Client: My target is a CBS domain-containing protein from Aeropyrum, possibly a single domain of it: MYSAYKSIDAAVKPLTAAPQTPVREVVKMMYTQGKSAAVVVDQDNRPIGIFTERDVVRVVATGGDLDAPVEEYMTRNPVAVRDNESLTKALALMIEHRVRHLPVVDQEGKLVGIITASSITEVLKRYKEEVGELE

The starting minibinder has 77 residues: SLEEKLEEQIEILRALVPKLVEEGKMSEEVAKIAERLIEKAEKKAKNGKEAKEKQIFAAEQVVFQAAFGGDDDDDDY

Folding the sequences together gives this model.
């Protein structure tokens, strides 16, 4: 049932980086792993930032230092959703905060996944197929 | 309870429609469609739990497409 979908059900495996990781290396990981964002985590695996393809464009456009730590260019304190919150709540957070990447955290605040526009598309497609077969 | 979750989802979706219109991501015509779908979902509470979920899904599809179906020039991340 669609109403039973939780944020974790729409989450995919996040690309993570330490805050001191050079931007160049984060961009390389994003490219090689096919990820549009990296979640920057502290030593307890808590999200402290997010760095996206849009941020890559900004770093290049402003003459930023690709050898600087990613923490210098990341968006700090990204909005996140708890893994047990509804998918509808996750969608609302993304719309209200104007974000296309939403970290998913457990009850301790540790990163367990990421929701993207693509991952929501897949959940909605799966539900549509389930409803079509039941009707 | 499932009924409480369904009502919460309806309230969330209802609040999102005017925000998307204000942001220019949803036309007033599409907003009226979304609001009509949300109203239908609200009215189906007692005799059609499956029908209520189907109506919520339809409304959420409209909201999702408005929010993320275009480019991301205005998105923060």
């Amino acid at each position: 049932m669609y109403s039973a979908y939780k944020s974790i059900d729409a989450a995919v495996k996040p690309l993570t980086a330490a805050p001191q990781t050079p931007v160049r290396e984060v961009v390389k990981m994003m490219y090689t792993q096919g990820k549009s964002a990296a979640v920057v985590v502290d030593q307890d695996n808590r999200p402290i930032g997010i760095f996206t393809e849009r941020d890559v464009v900004r770093v290049v456009a402003t003459g930023g230092d690709l050898d600087a730590p990613v923490e210098e260019y990341m968006t700090r304190n990204p909005v996140a959703v708890r893994d047990n919150e509804s998918l509808t709540k996750a969608l609302a957070l993304m719309i209200e905060h104007r974000v296309r990447h939403l970290p998913v955290v457990d009850q301790e605040g540790k990163l367990v996944g990421i929701i993207t526009a693509s991952s929501i598309t897949e959940v909605l497609k799966r539900y549509k197929e389930e409803v079509g077969e039941l009707e | 309870s499932l009924e409480e979750k369904l009502e919460e989802q309806i309230e969330i979706l209802r609040a999102l429609v005017p925000k998307l219109v204000e942001e220019g991501k949803m036309s007033e015509e599409v907003a009226k469609i979304a609001e009509r779908l949300i109203e239908k979902a609200e009215k189906k509470a007692k005799n059609g739990k499956e029908a209520k979920e189907k109506q919520i899904f339809a409304a959420e599809q409209v909201v999702f497409q408005a929010a993320f179906g275009g480019d991301d020039d205005d998105d923060d991340y």

Where does it sit?

Consultant: Its first and third helices lie against target helices bearing Thr88, Leu91, Ile95, Ile120 and Leu124, while its acidic tail runs past the target's Arg54, Arg98 and Arg100. All structures and outcomes here are computed, and none is measured.

Client: Each design modifies the best design so far, and the contacts I name are on the target. What about Glu60Phe? This third-helix glutamate hydrogen-bonds to Tyr2 and Thr88 and touches Leu91.

Consultant: The modelled interface improves greatly, and the substitution is kept. Phe60 gives up the hydrogen bonds but nestles among the target's Leu87, Thr88, Leu91, Ile120 and Leu124. This largely hydrophobic patch probably suits a ring better than a charge that is costly to bury.

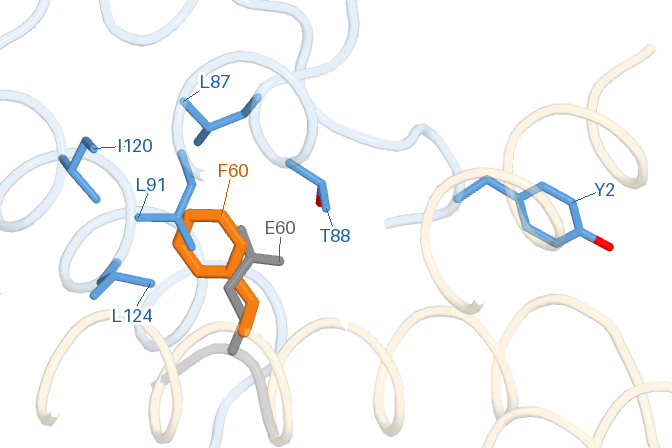
Glu60Phe near target Leu87, Leu91 and Leu124, with the old side chain gray, the new one orange and target residues blue. Here and below, any dashes link polar atoms that lie close in one sampled model; the text follows the consensus of the predictions, so the two can differ.

Client: And Phe60Gln, replacing the ring in that patch with a neutral amide?

Consultant: That is a far poorer predicted binder. Gln60 restores the hydrogen bonds to Tyr2 and Thr88 but loses Leu87, Ile120 and Leu124. Apparently removing the charge is insufficient, and the patch needs nonpolar bulk.

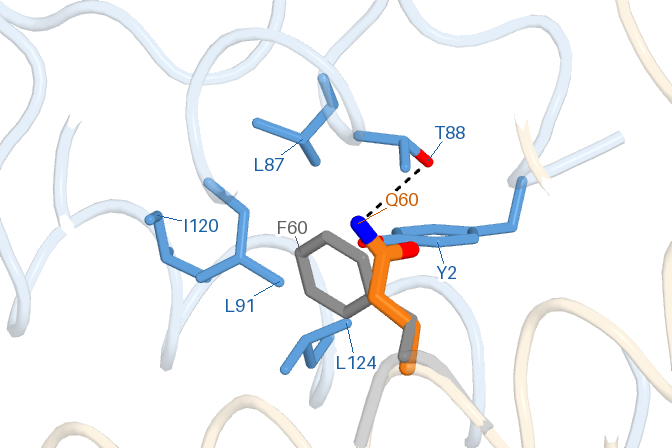
Phe60Gln near target Tyr2, Thr88 and Leu91.

Client: Take Ile12Thr + Leu20Glu + Phe57Gly. In the first helix, Ile12 touches Thr88 and Lys89, and Leu20 touches Ile95. In the third, Phe57 lies against Leu124 and Tyr127.

Consultant: The modelled interface deteriorates severely, leaving no reliable placement. All three remove hydrophobic surface, and glycine may also loosen the helix, but their effects cannot be separated.

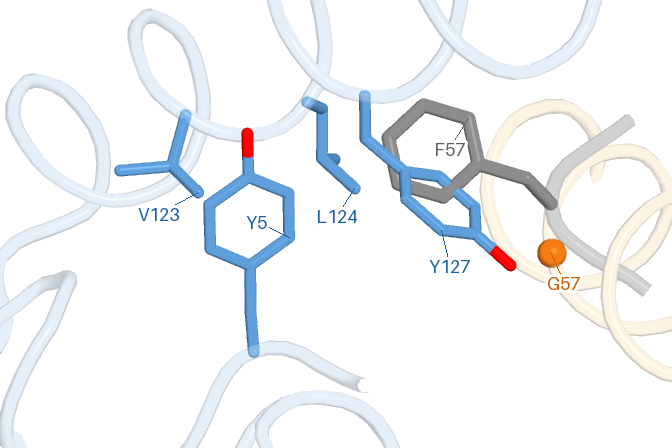
Phe57Gly near target Leu124 and Tyr127.

Client: How does Leu13Met + Glu53Gln + Phe60Ile fare? Leu13 rests on Thr88, Glu53 on Ser3, and Phe60 in the hydrophobic patch.

Consultant: It is a much poorer predicted binder. Met13 only grazes Thr88, Gln53 adds contact with Tyr2, and Ile60 retains just Leu124. The shorter, branched isoleucine may underfill the patch, though the other substitutions could contribute.

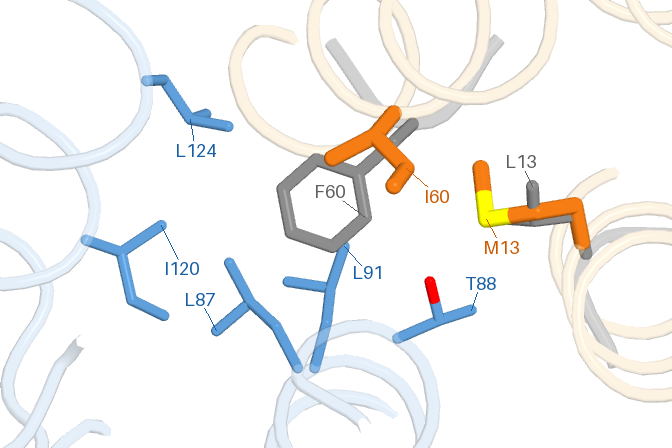
Phe60Ile and Leu13Met near target Thr88, Leu91 and Leu124.

Client: What of Lys5Phe + Glu50Ala, in the first and third helices? Neither original residue has a steady contact.

Consultant: The modelled interface improves, and both carry forward. Phe5 settles against the target's Ala4 and Ser86, while Ala50 makes no lasting contact. The ring plausibly extends the buried surface, but neither substitution is tested alone.

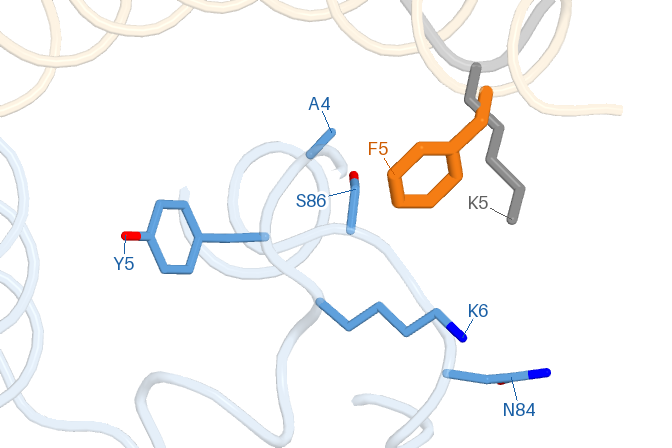
Lys5Phe near target Ala4 and Ser86.

Client: In the tail, Asp76 makes a backbone-to-backbone hydrogen bond with Arg98. What does Asp76Asn do?

Consultant: Predicted binding is essentially unchanged, so Asp76 stays. Asparagine keeps that bond and adds one to the backbone of the target's His97. A main-chain interaction presumably cares little about side-chain charge.

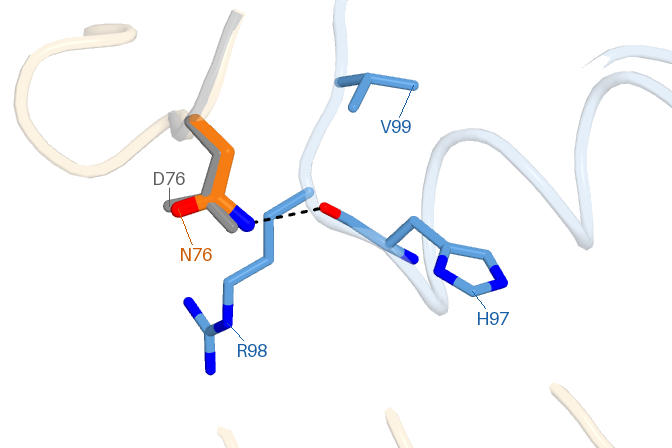
Asp76Asn near target His97 and Arg98.

Client: Consider Ile12Ser + Phe64Tyr + Asp72Glu. Ile12 touches Thr88 and Lys89, and third-helix Phe64 contacts Leu91, Ala117, Ile120 and Leu124. Asp72 forms a salt bridge with Arg100 and a backbone hydrogen bond with Arg54.

Consultant: The result is a far poorer predicted binder. Tyr64 gains hydrogen bonds to Thr121 and the Ala117 backbone, but Ser12 scarcely reaches Thr88 and Glu72 has no steady partner. Lost packing at position 12 is one possible cause.

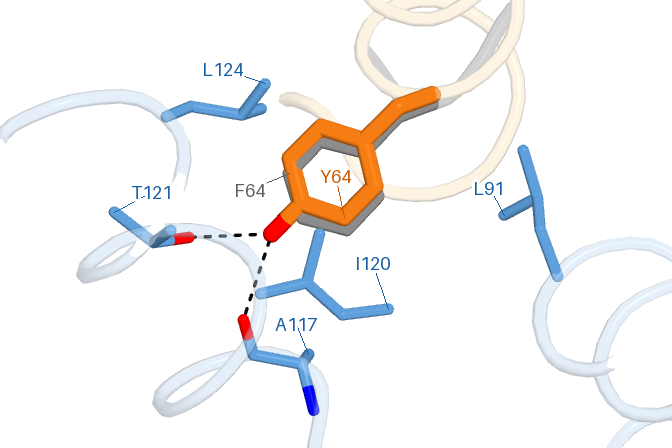
Phe64Tyr near target Leu91, Ala117 and Thr121.

Client: And Asp74Trp + Asp75Gln? Asp74 only brushes the target's Arg54 and Arg98, while Asp75 has a salt bridge to Arg100 and a backbone hydrogen bond to Arg54.

Consultant: The modelled interface holds about level, and neither is adopted. Trp74 lies against Ile95 and Arg98, while Gln75 loses the bridge and the bond. Either gain and loss cancel, or these tail contacts count for little.

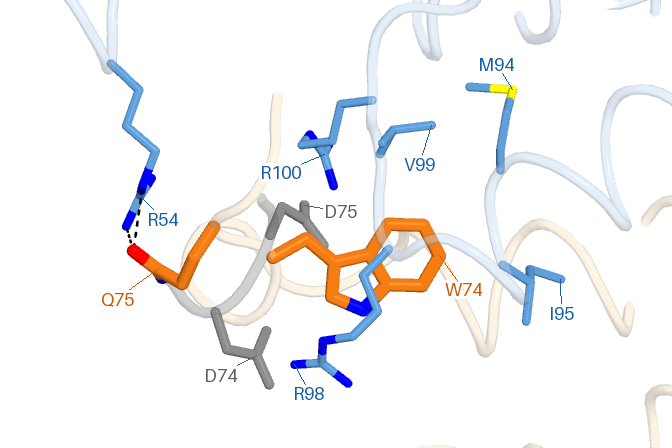
Asp74Trp and Asp75Gln near target Ile95, Arg98 and Arg100.

Client: What happens with Lys49Pro + Lys54Arg + Phe64His, all in the third helix? Lys49 has no steady contact, Lys54 pairs with Glu135, and Phe64 sits against Leu91, Ala117, Ile120 and Leu124.

Consultant: This is a better predicted binder, and all three are kept. Pro49 meets the target's Tyr2. The binder's Arg54 trades the salt bridge for packing on Tyr127 and Val131, with hydrogen bonds involving Tyr127 and the Glu133 backbone. His64 touches Leu91, Ile120 and Thr121 and bonds to the Ala117 backbone. Tyr64 makes that bond too, so it cannot simply take the credit. Wider coverage of the target's chain ends may help.

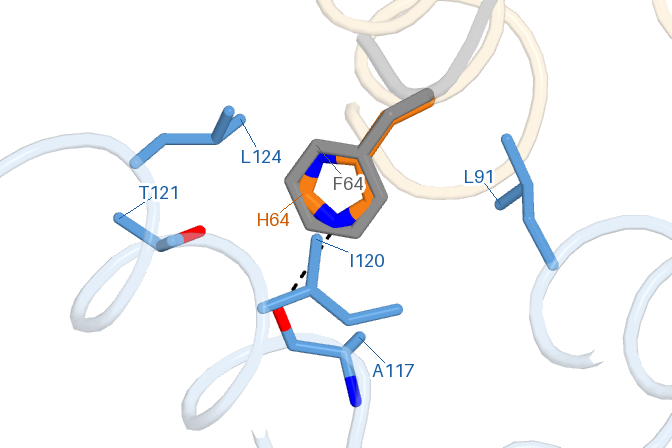
Phe64His near target Ala117, Ile120 and Thr121.

Client: How about Glu53Phe + Arg54Phe? Glu53 now touches Tyr2, Ala4 and Tyr5, hydrogen-bonding to Tyr2 and the Tyr5 backbone. The binder's Arg54 holds Tyr127, Val131 and Glu133.

Consultant: The modelled interface deteriorates sharply. Phe53 reaches the target's Met1, Tyr5 and Tyr127 without hydrogen bonding, and Phe54 makes only glancing contact. This edge of the site seems to prefer flexible polar side chains.

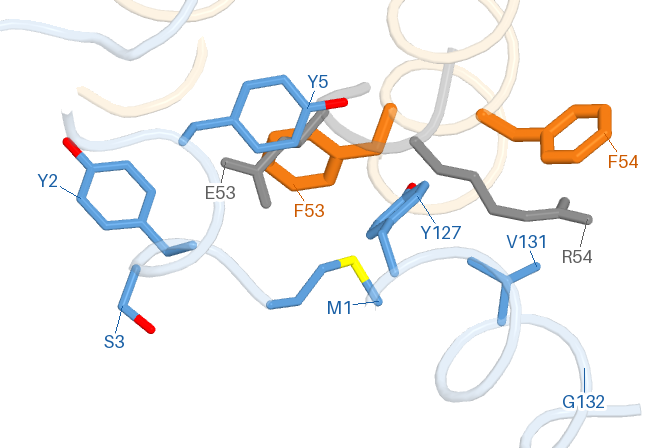
Glu53Phe and Arg54Phe near target Tyr5, Tyr127 and Val131.

Client: Suppose Leu16His + Lys19Ile + Phe68Trp. Leu16 touches Ala92 and Ile95, and Lys19 touches Ile95 and Glu96. Third-helix Phe68 sits among Leu91, Met94, Ile95, Arg100 and Ala117.

Consultant: It is a much poorer predicted binder, with no dependable docking position. All three border the target's Ile95, so added polarity at 16 or crowding at 68 could be responsible.

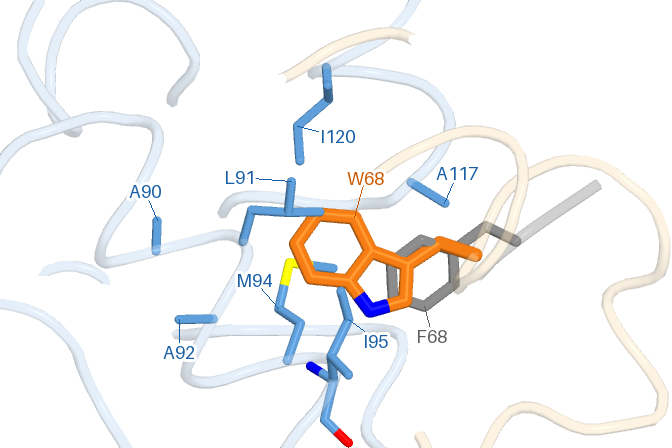
Phe68Trp, laid onto the earlier design's pose, near target Leu91, Met94 and Ile95.

Client: What about Phe60Tyr + His64Glu + Asp74Tyr? Phe60 occupies the hydrophobic patch, His64 bonds to the Ala117 backbone, and Asp74 skims the target's Arg54 and Arg98.

Consultant: Here the modelled interface deteriorates badly. Tyr60 bonds to the Leu87 backbone but loses Ile120. Glu64 bonds to Thr121 but loses Leu91 and Ala117, and Tyr74 makes a backbone hydrogen bond with Arg98. The new bonds may not repay the cost of placing a hydroxyl and a charge among nonpolar residues.

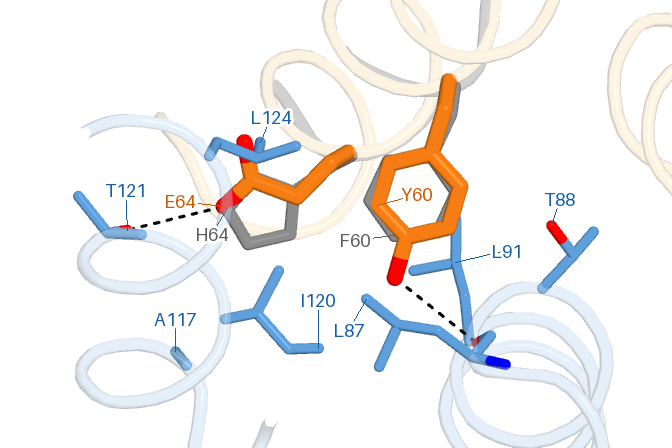
Phe60Tyr and His64Glu near target Leu87, Ile120 and Thr121.

Client: And Glu53Tyr alone, where the glutamate touches Ala4 and hydrogen-bonds to Tyr2 and the Tyr5 backbone?

Consultant: That makes a poorer predicted binder. Tyr53 keeps the packing and the Tyr5 bond but loses the bond to Tyr2, and the binder's Pro49 also parts from Tyr2. The ring may disturb the fit against the target's N-terminus.

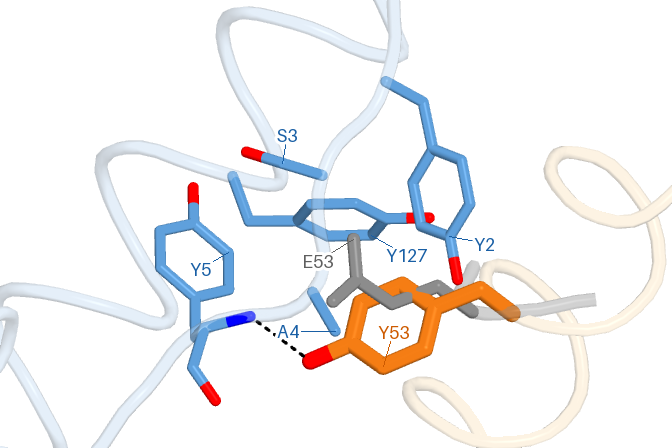
Glu53Tyr near target Tyr2, Ala4 and Tyr5.

Client: What does Phe60Trp do? The phenylalanine touches Leu87, Thr88, Leu91, Ile120 and Leu124.

Consultant: The modelled interface deteriorates markedly. Trp60 contacts Tyr2, Thr88 and Leu91, missing Leu87, Ile120 and Leu124 just as glutamine does. The indole is probably too large to sit where the phenyl ring fits.

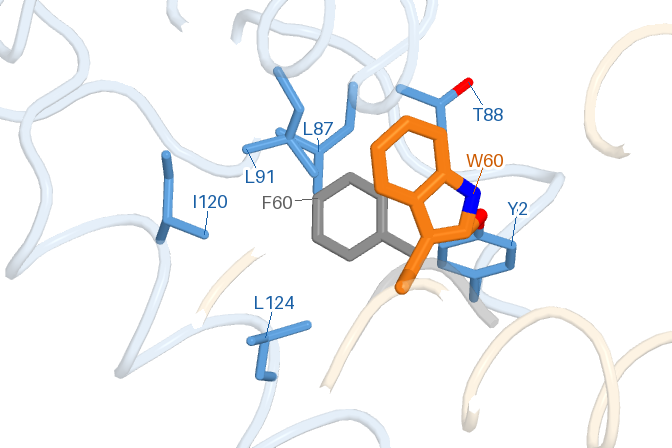
Phe60Trp near target Tyr2, Leu91 and Ile120.

Client: And Asp76Glu, at the backbone link to Arg98?

Consultant: It is neither a better nor a poorer predicted binder, so it is not adopted. Glu76 preserves the link and leans on Arg98. As with asparagine, the main chain seems to do the work.

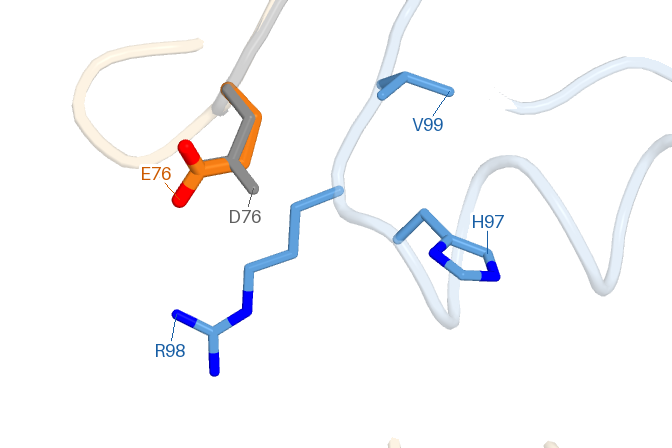
Asp76Glu near target His97, Arg98 and Val99.

Client: Take Leu13Asp + Phe68Ile. Leu13 rests on Thr88, while Phe68 contacts Leu91, Met94, Ile95 and Ala117 and makes a backbone hydrogen bond with Arg100.

Consultant: The modelled interface deteriorates drastically, and the binder's position becomes uncertain. Aspartate could bury a charge, and isoleucine may fit the ring's space badly. Either might suffice.

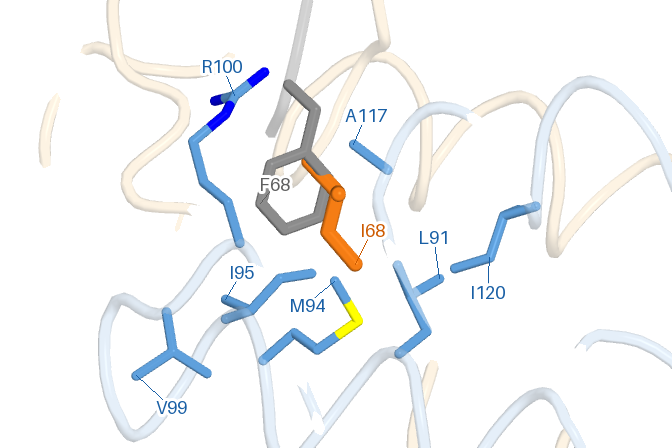
Phe68Ile, laid onto the earlier design's pose, near target Met94, Ile95 and Arg100.

Client: How does Gln9Leu + Leu20Met fare? First-helix Gln9 touches Ser86 and hydrogen-bonds to Thr88, and Leu20 touches Ile95.

Consultant: It is a far poorer predicted binder, with no trustworthy arrangement. Leucine cannot replace glutamine's side-chain hydrogen bond, which may matter, but the methionine cannot be ruled out.

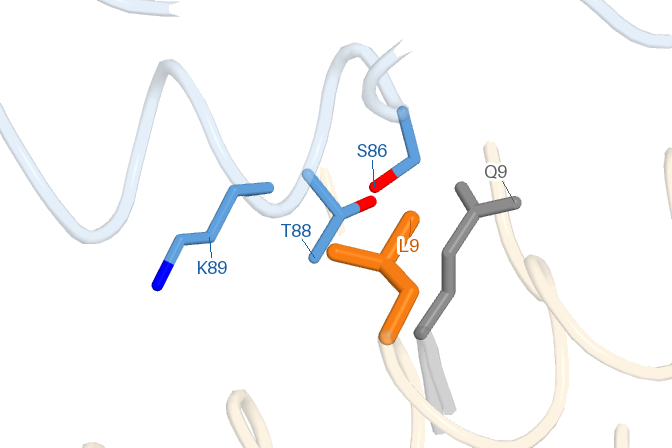
Gln9Leu, laid onto the earlier design's pose, near target Ser86 and Thr88.

Client: What of Asp72Val? The aspartate has its salt bridge to Arg100 and a backbone hydrogen bond to the target's Arg54.

Consultant: The modelled interface rates about the same, and Asp72 stays. Val72 has no steady contact, so those interactions appear dispensable. That also makes Asp72Glu a less likely cause of the earlier decline.

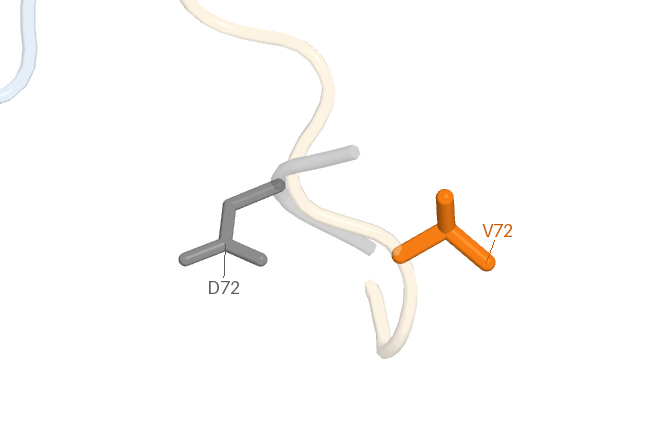
Asp72Val, with the old binder laid onto the new pose and no target residue close enough to draw.

Client: And Lys19Tyr + Ala67Trp + Tyr77Asn? Lys19 touches Ile95 and Glu96, and third-helix Ala67 touches Ile95. Tyr77 lies against Ile50, Thr75, Pro78 and Val99, hydrogen-bonding to the backbones of Val79 and Arg100.

Consultant: This is a much poorer predicted binder, for which no convincing complex emerges. Tryptophan may not fit in alanine's space, and asparagine removes the tail's aromatic side chain, but the blame cannot be divided.

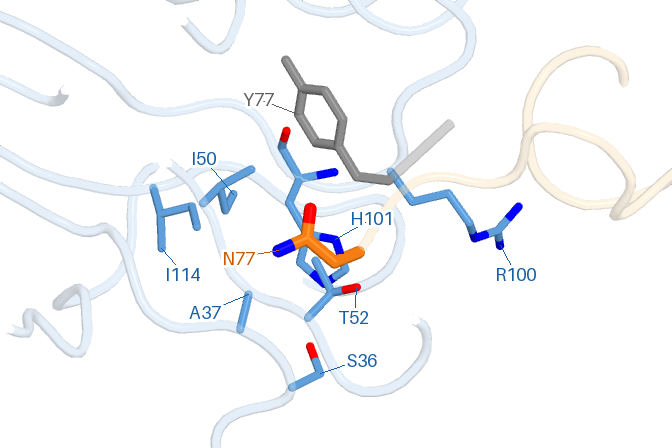
Tyr77Asn, laid onto the earlier design's pose, near target Ile50, Thr52 and Arg100.

Client: Which design comes out best overall?

Consultant: The one carrying Lys5Phe + Lys49Pro + Glu50Ala + Lys54Arg + Glu60Phe + Phe64His. It is a far better predicted binder than the start, with a confidently modelled interface: SLEEFLEEQIEILRALVPKLVEEGKMSEEVAKIAERLIEKAEKKAKNGPAAKERQIFAAFQVVHQAAFGGDDDDDDY

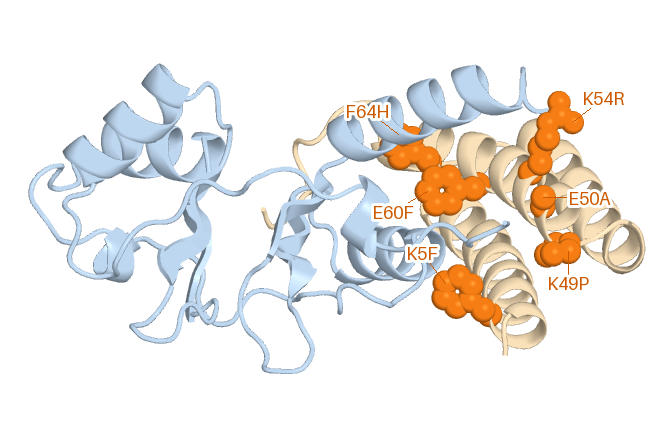
The final complex, with the target pale blue, the binder pale orange and side chains that differ from the start as orange spheres.

Client: So what does this target want from a binder?

Consultant: Above all, the predictions favor phenylalanine at binder position 60, against the target's Leu87, Leu91, Ile120 and Leu124. Glutamate, glutamine and tryptophan each do much worse there. At the edge, they prefer Glu53 to a ring beside the target's Tyr2. Phe5, Pro49, Ala50, Arg54 and His64 are favored too, though only as parts of combinations.

Evidence from grouped substitutions also suggests keeping the binder's hydrophobic Ile12, Leu13, Leu16 and Leu20 along the target helix bearing Thr88 and Ile95, with Gln9 for hydrogen bonding, Ala67 small, and Phe57, Phe68 and Tyr77 aromatic. The tail aspartates at 72 and 74 to 76 tolerate the changes tried, without predicted gain. Avoid trading nonpolar packing for hydrogen bonds in the central patch, or adding bulk where a side chain already fits.